Designing a nanobody against a spore coat protein

How does a binder grip a helical surface where oily side chains lie among polar and charged ones? It must cover the former without stranding the latter away from water. That is the problem posed by this site on a spore coat protein from Alicyclobacillaceae.

Target sequence: MQSHMQQLSHKELGYMADSLTNESILIKECLTLAQQTQIPAVHQLGTELAERHMQHYTHLISVLEQHQQMAPTQPQ

Starting nanobody: QVQLQESGGGLVQAGGSLRLSCAASGSISSFGVMGWYRQAPGKLRELVAAIFSNGNTIYADSVKGRFTISRDNAKNTVYLQMNSLKAEDTAVYYCNAQRYRGGRHYSYWGQGTQVTVSS

Structure prediction before any mutation:
Amino acid sequence: MQSHMQQLSHKELGYMADSLTNESILIKECLTLAQQTQIPAVHQLGTELAERHMQHYTHLISVLEQHQQMAPTQPQ
Amino acid sequence: QVQLQESGGGLVQAGGSLRLSCAASGSISSFGVMGWYRQAPGKLRELVAAIFSNGNTIYADSVKGRFTISRDNAKNTVYLQMNSLKAEDTAVYYCNAQRYRGGRHYSYWGQGTQVTVSS
Repeated sequence: MQSHMQQLSHKELGYMADSLTNESILIKECLTLAQQTQIPAVHQLGTELAERHMQHYTHLISVLEQHQQMAPTQPQ
Repeated sequence: QVQLQESGGGLVQAGGSLRLSCAASGSISSFGVMGWYRQAPGKLRELVAAIFSNGNTIYADSVKGRFTISRDNAKNTVYLQMNSLKAEDTAVYYCNAQRYRGGRHYSYWGQGTQVTVSS
């Protein structure tokens, strides 16, 4: 089924930008966990969680691109 | 399946520079994120840097200011410029690429390239 092709509303764009910022913060926090631990299971969990949040970030970008919006490019 | 091939590793003196390349067998524009991981002997694998399709980048604290990730979509290649190398940067470096398609996440890994920093 074809996805909805309408441009995102002003409010929806704000929510998407906030979501990208939140995912970026979580990626960085999970990397910190993985780097600071000496416990292999915790390192693996931190790495896997960071990768999961990178997947979420990628998904959010794909939604913005599908609706012809530019994703925010500011670093966090 | 997508193939990733790393190159550019080698032996370099501390303070020196290397540029790693990761060439993809297809278009990299379809990947939402590409990145570099490293694993040193006796240590756990760690993410070094990542670049997203929107241009955002993320770096491990240990490499900020010294390493720069970039990509060239025309050449289907991601680069890691490594400056001011230290002995602690000695590791095998792996390229990773991820994309989301059809409700599924895909992750691809290269075979790795050795970086050895001598003091």

Every structure and binding outcome here is a computed prediction, with no experimental measurement behind it. Residues are numbered sequentially, not by an antibody scheme. Mutations are always in the binder, and each mutant is compared with its parent, the best design so far.

1. Problem: Comment on whether V to E at position 33, N to Q at 54 and Y to H at 100 together favour binding. Solution: They are predicted to disfavour it. In the parent, V33 (CDR1) touches target M54, N54 (CDR2) hydrogen-bonds to target Y57, and Y100 (CDR3) rests against target T58 and H59. The mutant has no reliable pose. A charge beside methionine may be costly, but no mutation can be singled out.

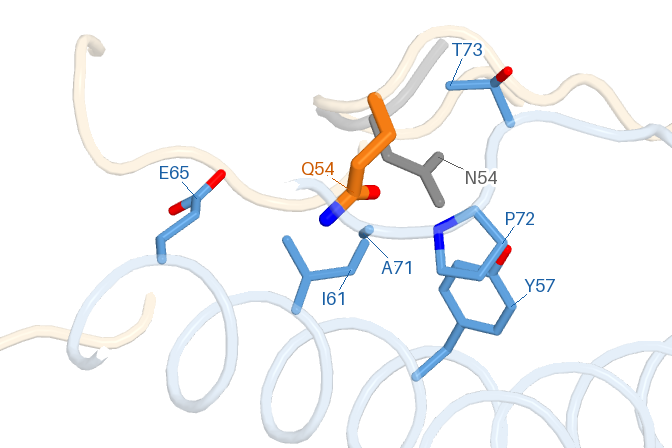
N to Q at position 54, overlaid on the parent's pose near target Y57, I61 and E65, with the old side chain gray, the new one orange and target residues blue. Throughout, dashed lines are the polar contacts of just the one model drawn; only those that persist from model to model count as bonds in the text.

2. Problem: What happens to binding with G to D at position 32, R to Y at 99 and Y to S at 100? Solution: It is predicted to fall. The parent's G32 and R99 only graze target T58, while Y100 covers T58 and H59. Serine offers less surface and aspartate needs more room than glycine, but with no dependable pose these are guesses.

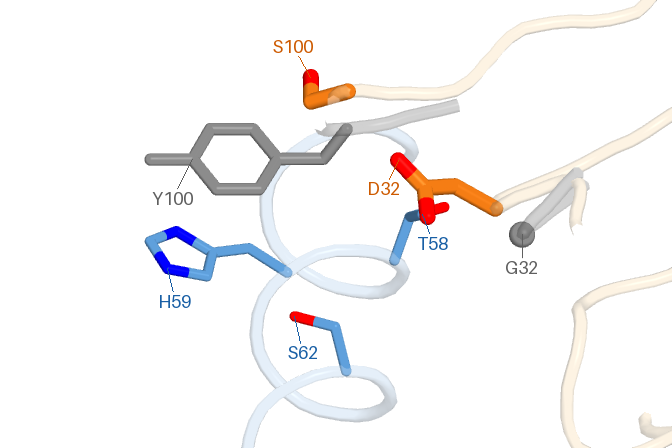
Y to S at position 100 and G to D at 32, overlaid on the parent's pose by target T58, H59 and S62.

3. Problem: Does the binder attach better after G to Q at position 32, V to T at 33 and A to D at 50? Solution: No, it is expected to attach less well. V33 and, faintly, A50 (CDR2) meet target M54, and G32 skims target T58. The mutant cannot be placed confidently, perhaps because polar groups now surround an oily methionine.

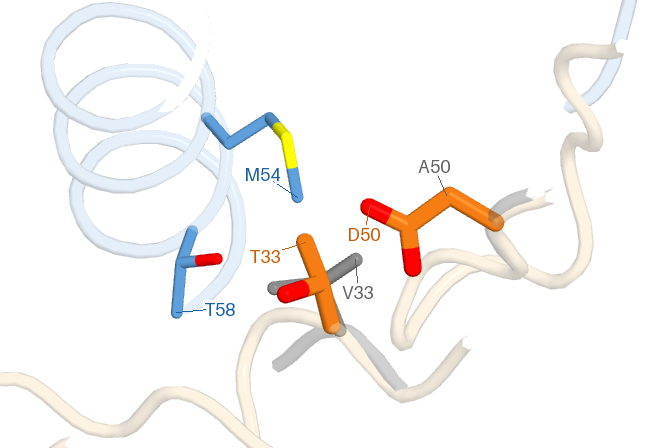
V to T at position 33 and A to D at 50, overlaid on the parent's pose by target M54 and T58.

4. Problem: Categorise F to S at position 52: affinity-enhancing, affinity-reducing or affinity-neutral. Solution: Affinity-reducing, by prediction. The CDR2 ring lies against target I27, M54 and Y57, and with serine no convincing pose emerges. A small hydroxyl side chain probably cannot cover this hydrophobic patch.

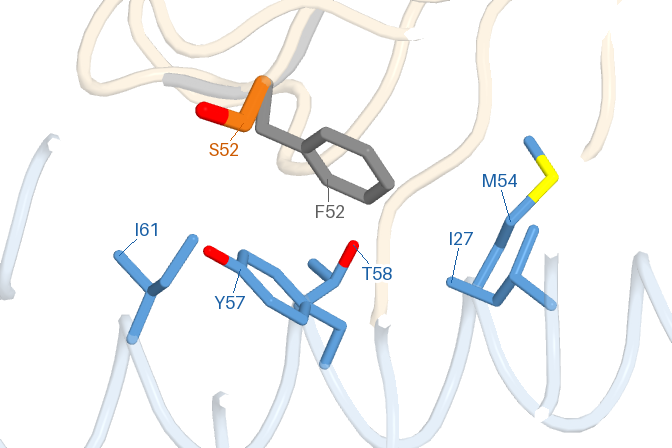
F to S at position 52, overlaid on the parent's pose by target I27, M54 and Y57.

5. Problem: Does A to F at position 50 undermine what the parent does well? Solution: No, it is predicted to build on it. Alanine scarcely reaches target M54, whereas phenylalanine settles against it. Binder Q98 also gains contact with that methionine, and V33 with target Y57 and T58. The ring seems to fill spare room with a suitably nonpolar surface. This mutant becomes the parent.

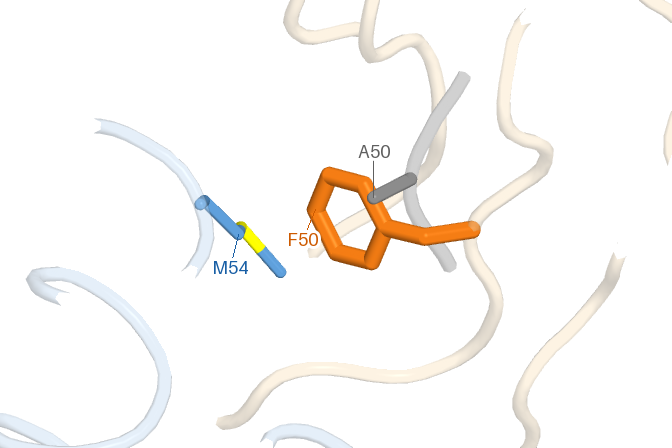
A to F at position 50, beside target M54.

6. Problem: Comment on whether G to L at position 32 favours binding. Solution: It is predicted to disfavour it strongly. Glycine only brushes target Y57. Leucine reaches target T58 and S62, but the pose shifts, parting V33 from target Y57 and F52 from target I27. The added bulk appears to push the binder off its existing contacts.

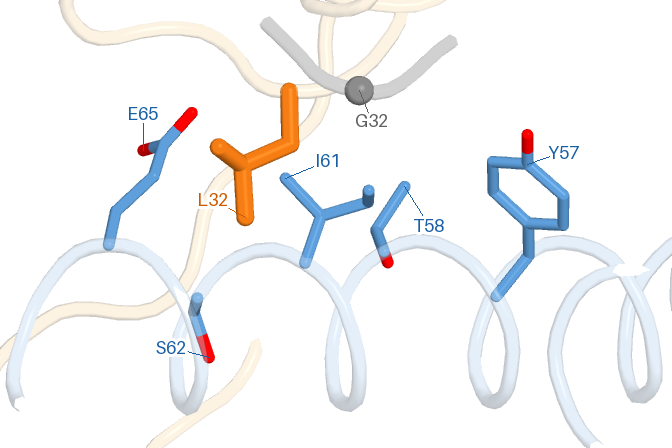
G to L at position 32, near target Y57, T58 and S62.

7. Problem: What happens to binding with S to V at position 30, G to L at 32 and F to W at 50? Solution: It likely drops sharply. Neither residue at 30 holds a target contact. W50 extends beyond target M54 to I27 and E51, and S53 gains a hydrogen bond to target E65. Yet L32 again meets target T58 and S62, and the same V33 and F52 contacts vanish. Leucine alone did similar harm, so tryptophan cannot be judged.

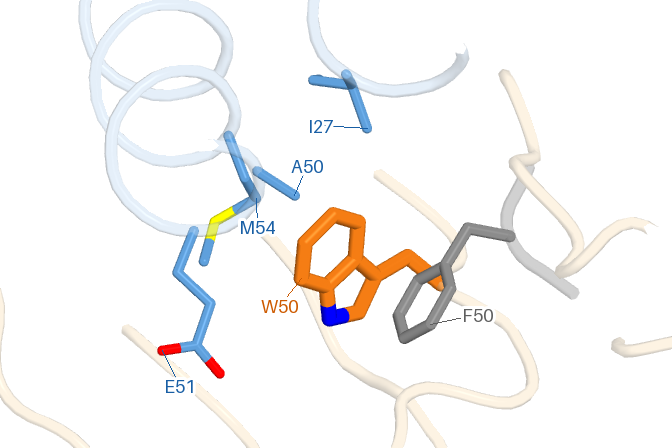
F to W at position 50, among target I27, E51 and M54.

8. Problem: Does the binder attach better after S to Y at position 53? Solution: No, it is expected to attach about as before. This CDR2 serine hydrogen-bonds to target Y57, while tyrosine instead lies along target I61 and E65 and hydrogen-bonds to the latter. The trade seems even, and the parent keeps serine.

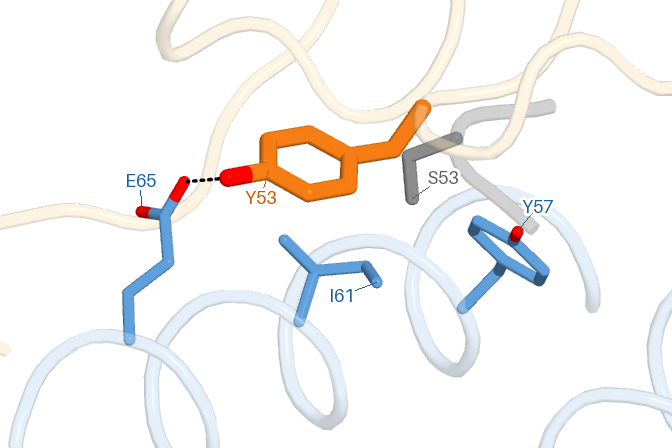
S to Y at position 53, near target Y57, I61 and E65.

9. Problem: Categorise the combination of G to S at position 32, F to A at 50 and H to N at 105. Solution: Strongly affinity-reducing, by prediction. In the parent, G32 skims target Y57, F50 covers target M54, and H105 (CDR3) leans on target Q55 and T58. No trustworthy pose remains. Losing the phenylalanine plausibly contributes, though the other mutations may too.

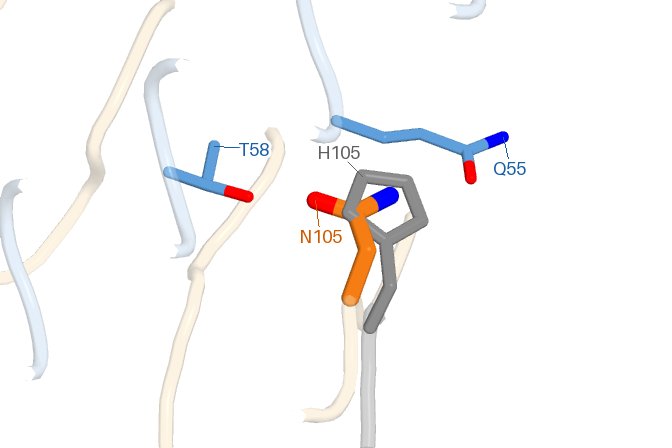
H to N at position 105, overlaid on the parent's pose by target Q55 and T58.

10. Problem: Do F to A at position 50, Q to H at 98 and R to S at 101 undermine the parent? Solution: Yes, they are predicted to undermine it severely. F50 and Q98 both touch target M54, while R101 has no stable partner. Changing two of the methionine's neighbours may leave it poorly covered, but there is no firm pose to confirm this.

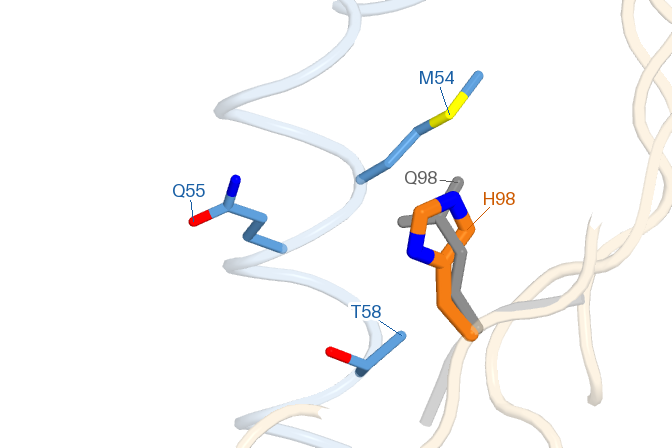
Q to H at position 98, overlaid on the parent's pose by target M54, Q55 and T58.

11. Problem: Comment on whether Y to K at position 100 favours binding. Solution: It is predicted to disfavour it strongly. Tyrosine spans target T58, H59 and S62, and the lysine mutant finds no reliable pose. The lost ring may matter, or a positive charge may sit badly beside the target's histidine.

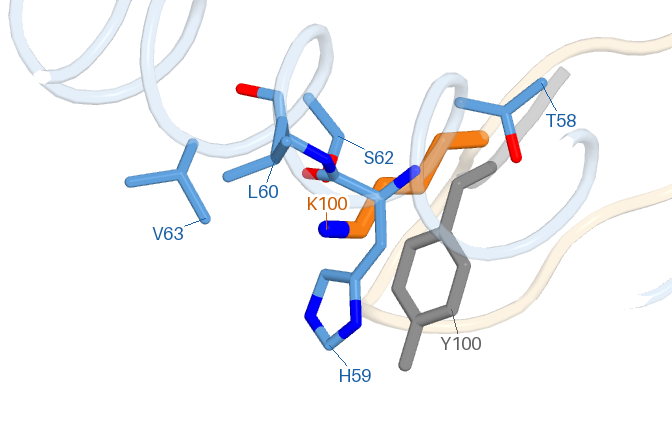
Y to K at position 100, overlaid on the parent's pose by target T58, H59 and S62.

12. Problem: What happens to binding with S to G at position 30, G to M at 32 and H to L at 105? Solution: It likely falls steeply. The parent's S30 makes no lasting contact, G32 sits just at target Y57, and H105 meets target Q55 and T58. The mutant's placement is uncertain. Methionine could crowd position 32 as leucine seems to, but its effect is not isolated.

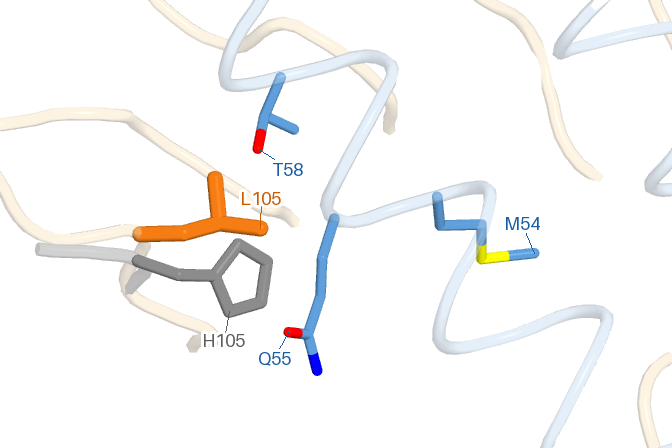
H to L at position 105, overlaid on the parent's pose by target M54, Q55 and T58.

13. Problem: Does the binder attach better after V to L at position 33? Solution: No, it is expected to attach far less well. Valine nestles against target M54, Y57 and T58, while leucine yields no credible pose. Both are hydrophobic, so size and shape probably decide the fit.

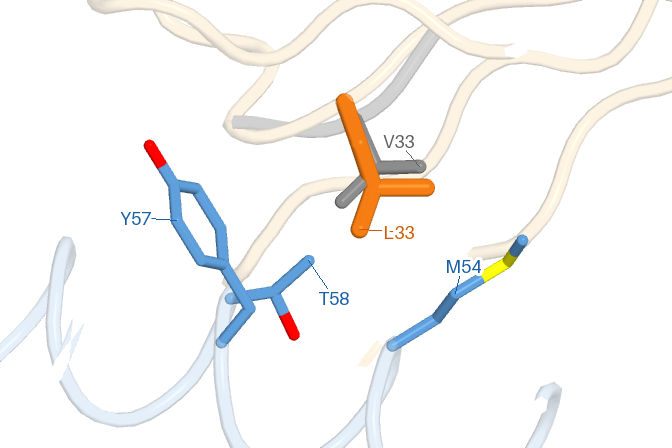
V to L at position 33, overlaid on the parent's pose by target M54, Y57 and T58.

14. Problem: Categorise N to D at position 54. Solution: Affinity-enhancing, by prediction. Asparagine rests against target Y57 and hydrogen-bonds to it, including through backbone. Aspartate keeps only a hydrogen bond to that residue. A carboxylate is a good acceptor for a tyrosine hydroxyl, but the contacts alone do not explain the gain. This mutant, carrying F50 and D54, becomes the parent.

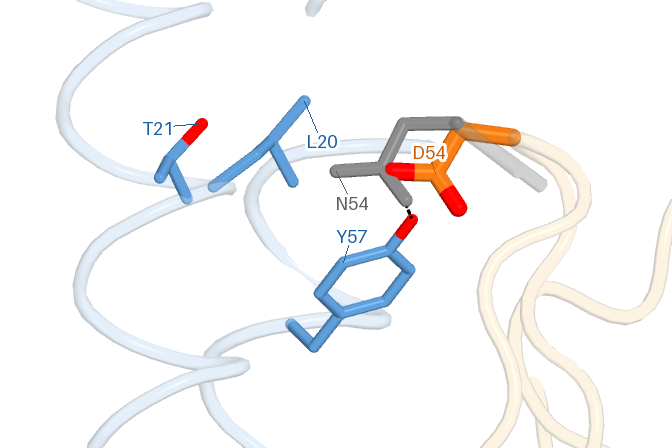
N to D at position 54, near target L20, T21 and Y57.

15. Problem: Does F to A at position 50 undermine the parent? Solution: Yes, it is predicted to. Close contact with target M54 dwindles to a graze, and a new hydrogen bond from Y100 to target H59 does not make up for it. This isolated reversal supports the value of the ring, and F50 stays.

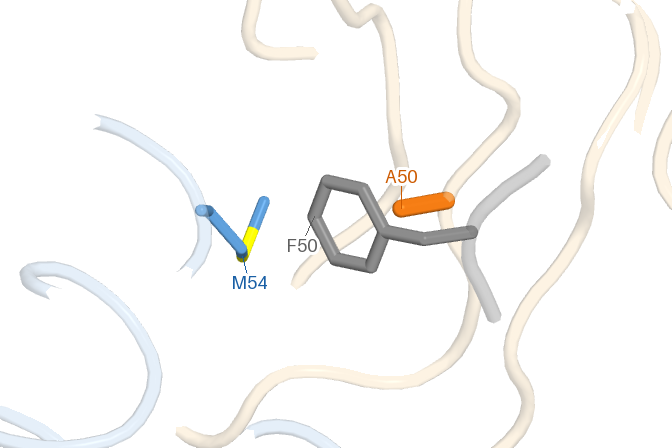
F to A at position 50, beside target M54.

16. Problem: Comment on whether G to D at position 102 favours or disfavours binding. Solution: It is predicted to do neither. This CDR3 position has no persistent target contact with either residue, so the new charge probably stays in water. The parent is retained.

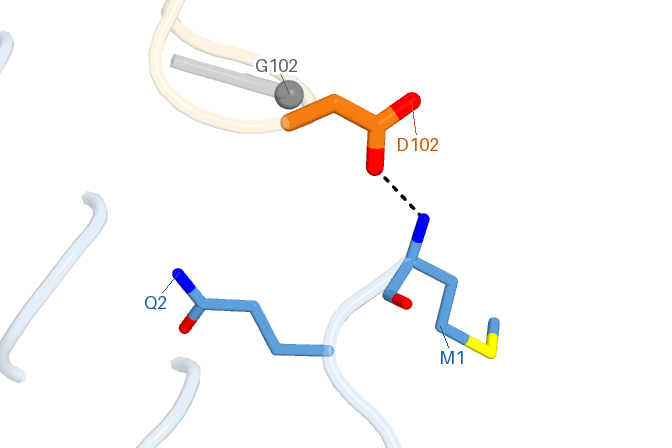
G to D at position 102, with target M1 and Q2.

17. Problem: What happens to binding with G to F at position 32, F to V at 52 and R to W at 99? Solution: It likely drops sharply. In the parent, G32 skims target Y57, T58 and I61, F52 presses against target I27 and Y57, and R99 grazes target T58. No dependable pose results. Crowding at 32 and lost coverage at 52 would both fit earlier mutants, but cannot be separated here.

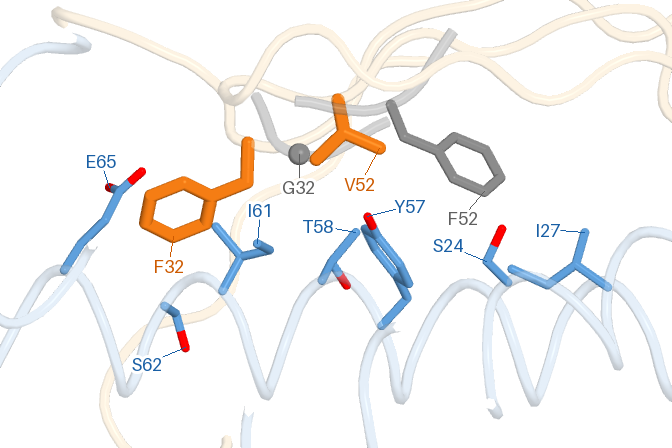
F to V at position 52 and G to F at 32, near target I27, Y57, T58 and I61.

18. Problem: Does the binder attach better after N to H at position 56, Y to E at 100 and G to D at 102? Solution: Yes, it is expected to attach better. The parent's N56 (CDR2) has no steady partner, whereas H56 hydrogen-bonds to target S24 and rests against S24 and Y57. E100 keeps only target H59 of the tyrosine's partners, F52 gains target T58, and D102 remains unengaged. Glutamate may suit the histidine better than lysine does, but neither H56 nor E100 can be credited alone. All three mutations are kept.

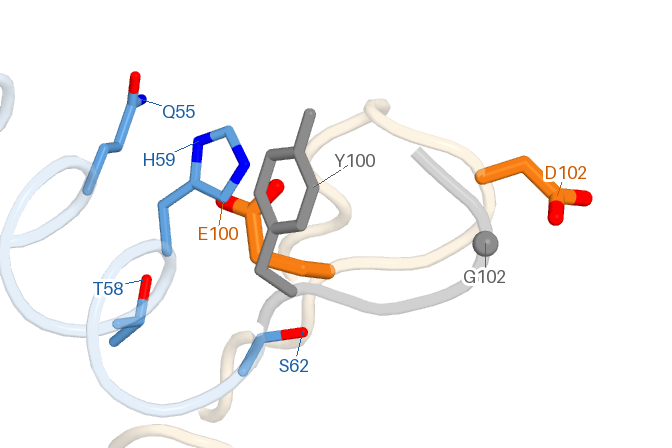
Y to E at position 100 and G to D at 102, with target Q55, T58, H59 and S62.

That mutant is the best design overall, carrying F50, D54, H56, E100 and D102. It is predicted to bind far better than the starting nanobody, with moderate confidence in the modelled interface.

Final design: QVQLQESGGGLVQAGGSLRLSCAASGSISSFGVMGWYRQAPGKLRELVAFIFSDGHTIYADSVKGRFTISRDNAKNTVYLQMNSLKAEDTAVYYCNAQRERDGRHYSYWGQGTQVTVSS

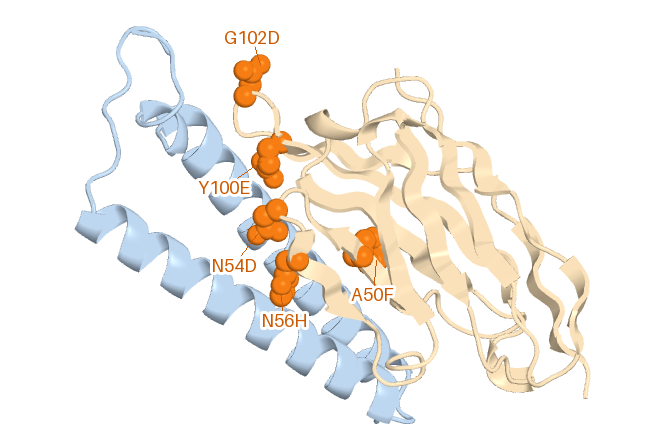
The final complex, with the target pale blue, the binder pale orange and side chains that differ from the start as orange spheres.

What does this target want from a binder? The predictions favour a closely fitted hydrophobic centre around target M54, Y57 and T58, with aromatic rings at binder positions 50 and 52, compact valine at 33 and glycine at 32. Binder L47 and I58 extend the nonpolar cover to target L31 and I27.

Around that centre, they favour polar partners: aspartate at binder position 54 for target Y57 and, on evidence from a combined mutant only, histidine at 56 for target S24 and glutamate at 100 beside target H59. The framework's Y37 and D61 hydrogen-bond to target E51 and T32, though neither is tested by mutation. The changes tried at 53 and 102 make little difference.

The predictions argue against bulk at 32, leucine at 33, small side chains at 50 or 52, and lysine at 100. Added contacts seem to help only when the binder keeps its fit at the centre.